The target was a bAvd-like domain-containing protein from Planctomycetaceae.

Target sequence: MNVPKTPLFVKTHDFVVWLLKHTQRFPKYLRHSYTNRLEGVAFEFEELILMANTLRGKQRQEFLSLADGKLLCLRGLLRYTIDLTLLGSNQFRFAAECVDELGRLLGAWQKGADR

Starting minibinder sequence: MKTKRELVEEAIEEVYEYIGPLFEAMFYYNKIKEEAEKKGDKEKAEKAQQKMIQYVFQIMGAHKILKILYSLL

This is the structural model for those sequences.
Amino acid sequence: MNVPKTPLFVKTHDFVVWLLKHTQRFPKYLRHSYTNRLEGVAFEFEELILMANTLRGKQRQEFLSLADGKLLCLRGLLRYTIDLTLLGSNQFRFAAECVDELGRLLGAWQKGADR
Amino acid sequence: MKTKRELVEEAIEEVYEYIGPLFEAMFYYNKIKEEAEKKGDKEKAEKAQQKMIQYVFQIMGAHKILKILYSLL
Repeated sequence: MNVPKTPLFVKTHDFVVWLLKHTQRFPKYLRHSYTNRLEGVAFEFEELILMANTLRGKQRQEFLSLADGKLLCLRGLLRYTIDLTLLGSNQFRFAAECVDELGRLLGAWQKGADR
Repeated sequence: MKTKRELVEEAIEEVYEYIGPLFEAMFYYNKIKEEAEKKGDKEKAEKAQQKMIQYVFQIMGAHKILKILYSLL
């Protein structure tokens, strides 16, 4: 039985998959502006925490700080989903709760990681 | 008969199935690296880190493929 490596990585991957399945249904006129940007930020967040995991010390903390910044961008971009009626209220609430949990897990890693 | 959109969606699903094992492999070698470091086995830790990094880059490569596929939707 495989033991989960870290909740942050598993929950991030699950959220990115969930997000991308929903953005496939966004109107085509948003694809090359908003939707590509939203999807890109989600991928960048995941890649930054993956890279942070390969590093230690100051370099790790720099990548974790960049990941925190991407998570902030992701929160801001997700607000457009409700304003533009791209997600329903339940879907938006789920996404917001997921991002909040990712923020808590990231923050715990930043506090507990090799300083 | 499958539409162009359905074919792209199927390709996206196959990329996700490709990615899953890459994450599991990355986690596996990260655990080996951490355990080797605790034991002071620097050679094993370095080899495990090299494997872990290879999987991280494969995941990043797969993300680029996903971006291309999503742009076709």

All structures, and all judgments of whether a substitution strengthened, weakened or preserved binding, were computed rather than measured.

In round 1, the Y70W variant was predicted to bind less well than the starting design, which remained the baseline. In helix 2 of the binder, Y70 had rested against target L20 and Q24 and hydrogen-bonded to Q24. Tryptophan is bulkier and lacks the hydroxyl, so it may have fitted this partly polar site poorly, although the variant could not be placed reliably on the target.

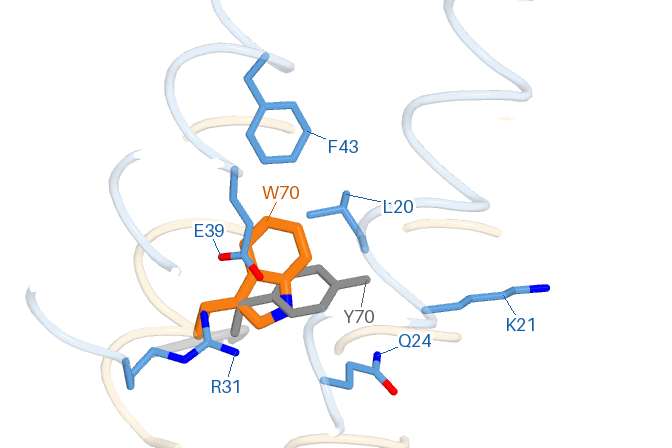
Y70W is shown near target L20, Q24 and F43, with the old side chain in gray, the new one in orange and target residues in blue. Each close-up shows one of several predicted models, with close polar atoms joined by dashes; the description keeps to bonds found in a majority of the models.

Introduced into helix 1 in round 2, N30Q was a large improvement for predicted binding. The binder's asparagine had only grazed target N53, whereas glutamine formed a hydrogen bond with it, presumably because an extra methylene brought the amide within reach. Elsewhere, binder V56 gained contact with target M51, while binder R5 and F23 lost some interactions. N30Q was carried into the baseline.

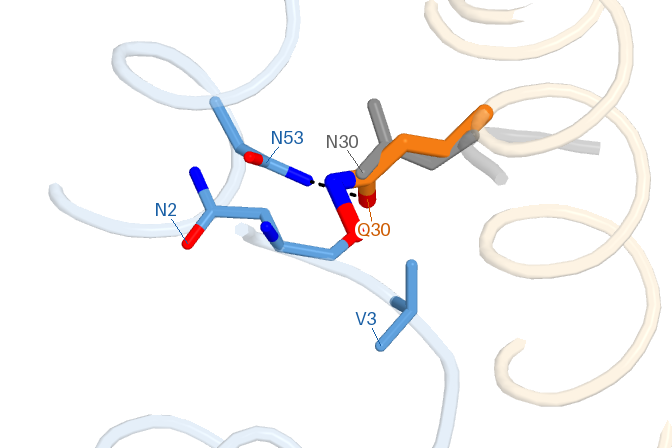
N30Q is shown with target N2, V3 and N53.

All told, the K67Y variant of round 3 was expected to bind much more weakly than the baseline and was dropped. In helix 2, K67 had lain against target F43, but tyrosine contacted target N36 instead. The flexible hydrocarbon stem of lysine can settle along an aromatic ring, a fit that the rigid tyrosine apparently could not reproduce.

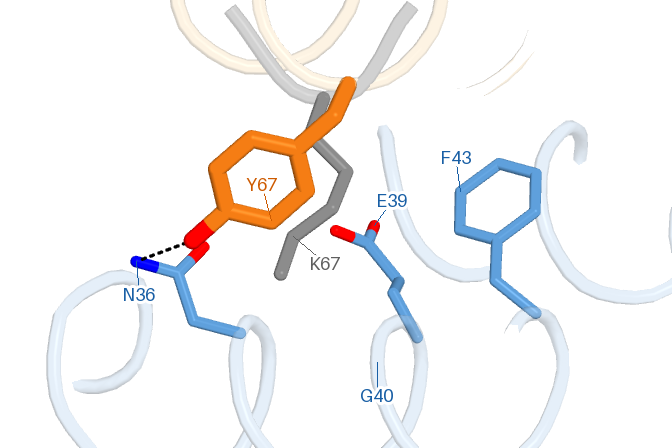
K67Y is shown among target N36, E39, G40 and F43.

For the V56Q and L66P variant of round 4, predicted binding deteriorated sharply, and neither substitution was kept. Both lay in helix 2, where V56 had met target L50 and M51, and L66 had met target F43. No dependable bound arrangement emerged. Glutamine put a polar group at a hydrophobic site and proline tends to break helices, so either could have been responsible.

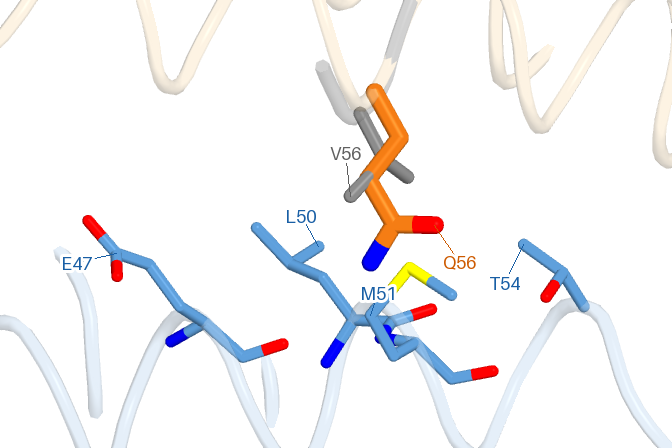
V56Q is shown near target L50, M51 and T54, with the variant superposed on the earlier design's pose.

In round 5, M52T was a neutral change for predicted binding and was not adopted. Binder M52, in helix 2, had contacted target N53 and T54, while the shorter threonine only brushed N53. New contacts from helix 1 to target T6 and F9 may have compensated, or the methionine may have contributed little.

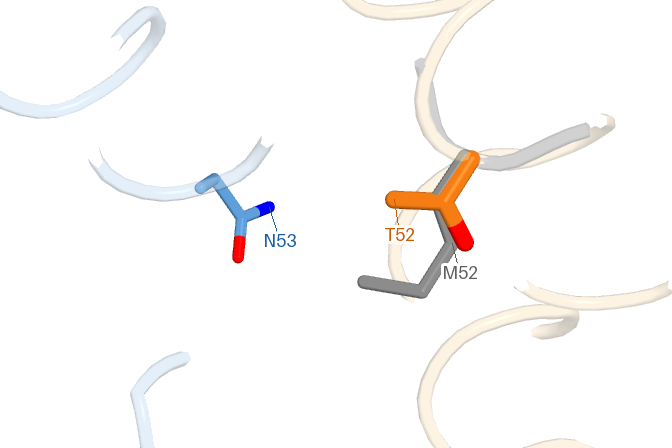
M52T is shown beside target N53, with the old binder superposed on the new pose.

The round 6 variant, carrying M26L in helix 1 and H63L in helix 2, was computed to bind more weakly, so the baseline stood. M26 had packed against target L50, which L26 scarcely reached. L63 still met target F43 and E46 but lost the histidine's hydrogen bond to target E47. Looser packing and the loss of a polar partner for an acidic patch were both plausible causes, and the pairing did not separate them.

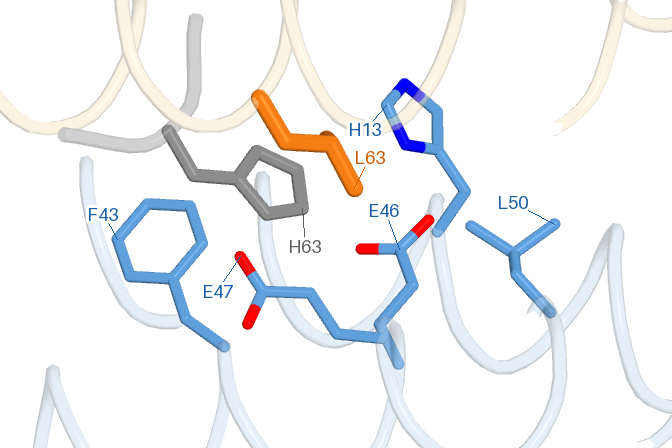
H63L is shown with target F43, E46 and E47.

For the S71R variant of round 7, modelled binding declined, and the substitution was discarded. S71, near the end of helix 2, had made marginal contact with target R31, and arginine found no stable partner. Repulsion between the two arginines was conceivable, but the local contacts did not clearly explain the result.

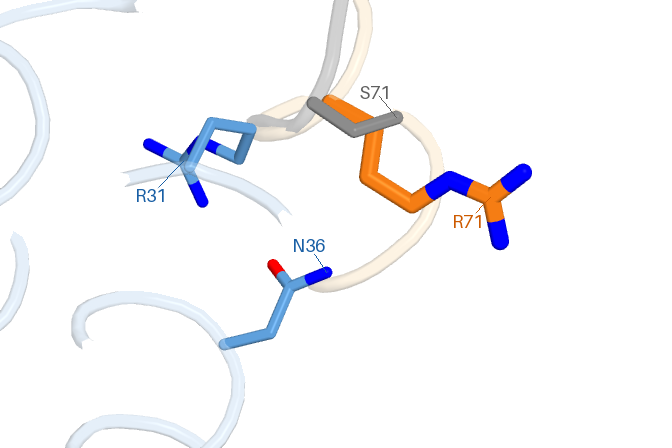
S71R is shown near target R31 and N36.

Introduced alone in round 8, V56A was a major setback for predicted binding and was rejected. The binder's valine had nestled against target L50 and M51, whereas alanine only skimmed target L50 and T54. Removing two methyl groups probably left this hydrophobic patch underfilled, suggesting that even a small side chain could carry an important part of the interface.

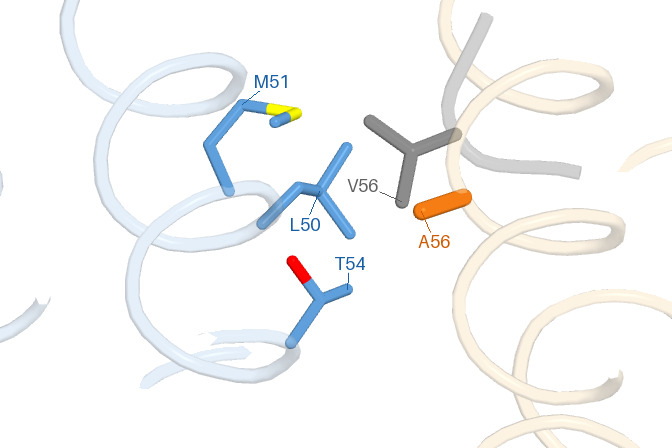
V56A is shown with target L50, M51 and T54.

Overall, the E37D and V56F variant of round 9 was predicted to bind far more weakly and was set aside. In the baseline, E37 of helix 1 formed a salt bridge with target R56, and binder V56 sat against target L50 and M51. The variant's position on the target was uncertain. Aspartate may have been too short for the salt bridge, or phenylalanine too large for the space that valine filled.

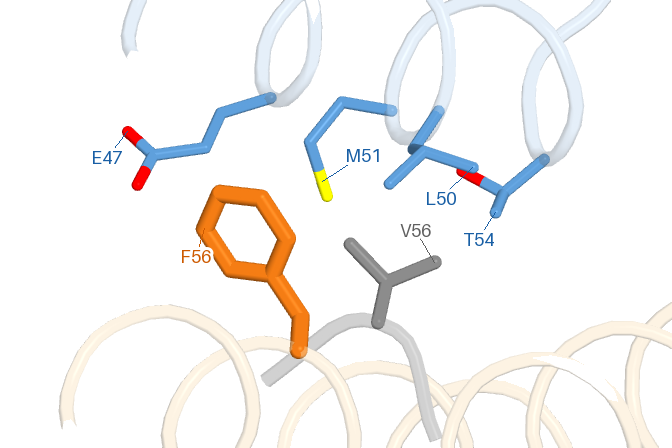
V56F is shown with target E47, L50, M51 and T54.

For the M26Y variant of round 10, predicted binding improved greatly. Methionine at this helix 1 position had leaned on target L50. Tyrosine kept that contact, extended it to target T54, and hydrogen-bonded to target N53 and the backbone of L50. A ring tipped with a hydroxyl seemed well matched to a site where hydrophobic surface adjoined polar groups. Binder F23 also regained contact with target H13 and E46, although a few contacts elsewhere were lost. M26Y joined N30Q in the baseline.

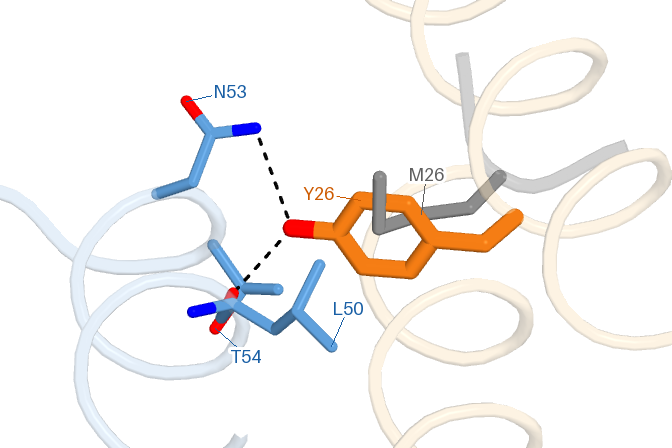
M26Y is shown with target L50, N53 and T54.

Placed in helix 2 in round 11, I53N was a setback for computed binding and was not retained. The binder's isoleucine had covered target M51 and T54, and asparagine exchanged that packing for a hydrogen bond to T54. The new bond probably did not repay the loss of nonpolar contact and the cost of stripping water from an amide.

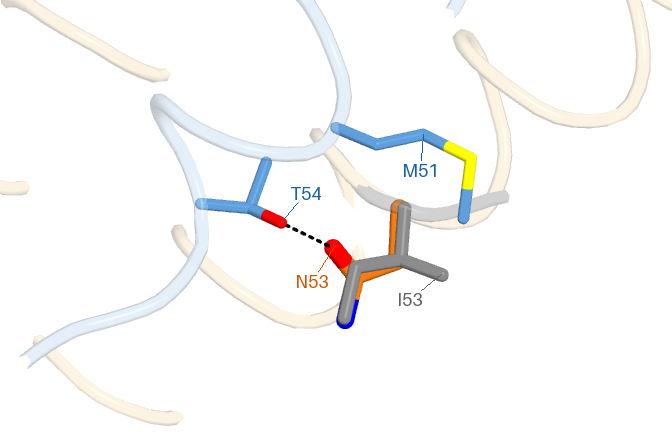
I53N is shown beside target M51 and T54.

With K33M and K67R together, the round 12 variant was predicted to bind more strongly. In helix 1, K33 had held a positive charge near target R56, and methionine replaced that likely repulsion with packing against the same residue. In helix 2, R67 preserved the lysine's contacts with target G40 and F43 and added hydrogen bonds to the side chain and backbone of target N36. Unlike the earlier tyrosine, arginine thus reached N36 without giving up F43. Neither substitution could be credited alone, and both entered the baseline.

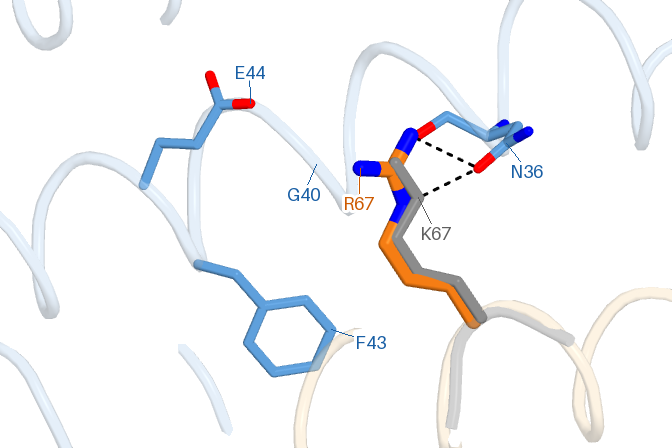
K67R is shown with target N36, G40, F43 and E44.

For the Y26M and V56T variant of round 13, expected binding fell steeply, and the baseline was unchanged. Returning binder position 26 to methionine preserved contact with target L50 but removed the tyrosine's hydrogen bonds and its packing against target T54. Binder T56, similar to valine in shape but more polar, met target L50 and T54 instead of L50 and M51. Round 10 suggested that the reversion was costly, but the threonine's share remained unknown.

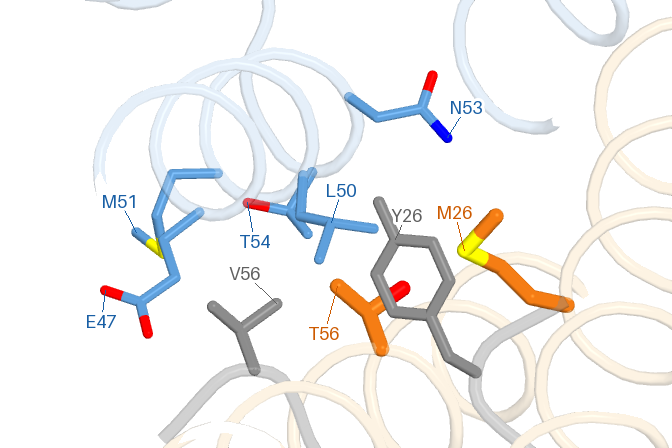
Y26M and V56T are shown with target L50, M51, N53 and T54.

Introduced in round 14, K31E was neutral for predicted binding and was not carried forward. Neither lysine nor glutamate at this helix 1 position touched the target consistently, which probably explained why reversing the charge mattered so little.

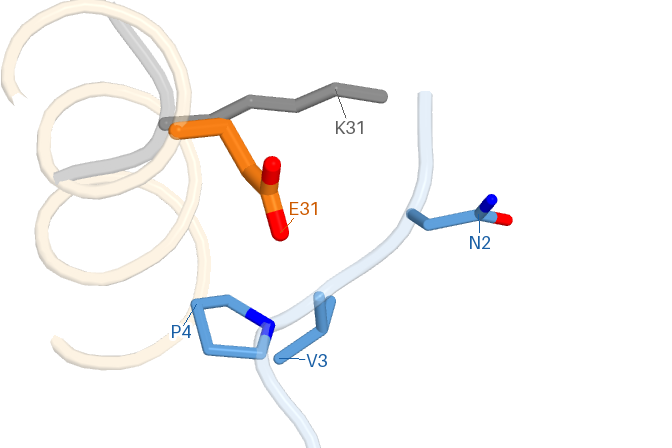
K31E is shown near target N2, V3 and P4.

On balance, the R5K variant of round 15 was modelled to bind about as well as the baseline, which was retained. Early in helix 1, R5 had been close to the similarly charged target K28, while its replacement made no lasting contact. A salt bridge also appeared between binder E34 and the target's own K5, but these seemingly favorable changes brought no evident benefit.

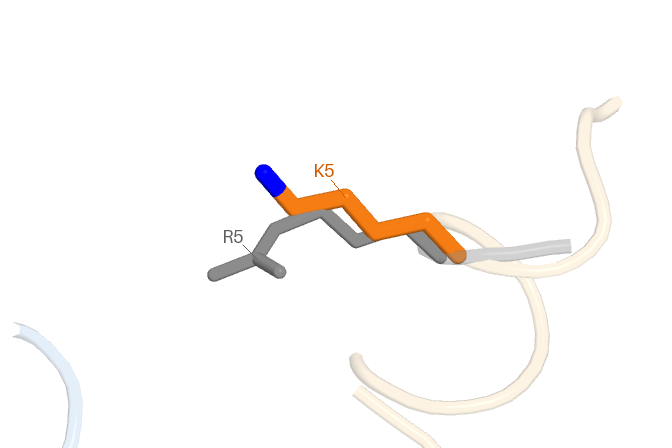
R5K is shown with no target residue close enough to be drawn.

For the K31E and I53L variant of round 16, binding probably persisted unchanged, and neither substitution was adopted. Binder position 31 again had no steady partner. In helix 2, L53 contacted target M51 and T54 as isoleucine had, with some rearrangement of neighboring contacts. Together with round 11, this suggested that hydrophobic character mattered more there than exact branching.

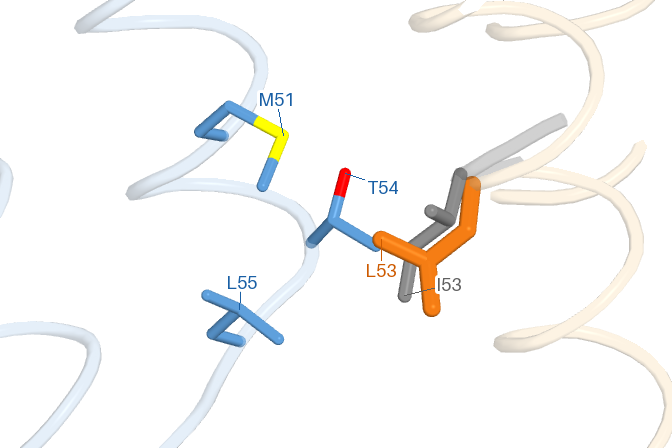
I53L is shown with target M51, T54 and L55.

The best design was the round 12 variant, which carried M26Y, N30Q, K33M and K67R. It was predicted to bind far better than the starting design, and its interface was modelled with confidence.

Final sequence: MKTKRELVEEAIEEVYEYIGPLFEAYFYYQKIMEEAEKKGDKEKAEKAQQKMIQYVFQIMGAHKILRILYSLL

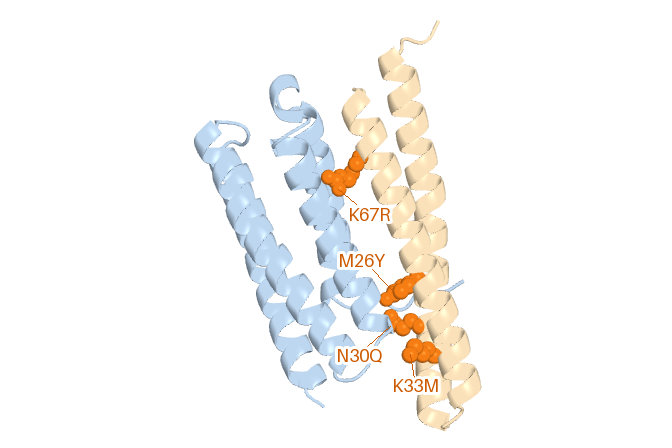
The whole final complex is shown with the target in pale blue, the binder in pale orange and the side chains that differ from the start as orange spheres.

Taken together, the predictions favored a binder that covered the target's L50, M51 and T54 patch closely and hydrogen-bonded along its edge. The clearest preferences in the binder were tyrosine at 26 and glutamine at 30, both reaching target N53, valine at 56, and an aliphatic residue such as isoleucine or leucine at 53. Uncharged methionine at 33, beside target R56, and flexible arginine at 67, spanning target F43 and N36, were favored as a pair. The best design also kept binder Y70 against target L20 and Q24, binder H63 bonded to target E47, binder L66 on target F43 and binder E37 paired with target R56, although the last three were never varied alone. The predictions disfavored shrinking binder position 56, trading packing at 53 for a hydrogen bond, and placing tyrosine at 67, tryptophan at 70 or arginine at 71. Polar or bulky residues at 56, leucine at 26 or 63, aspartate at 37 and proline at 66 also appeared unfavorable, but only on the evidence of paired substitutions.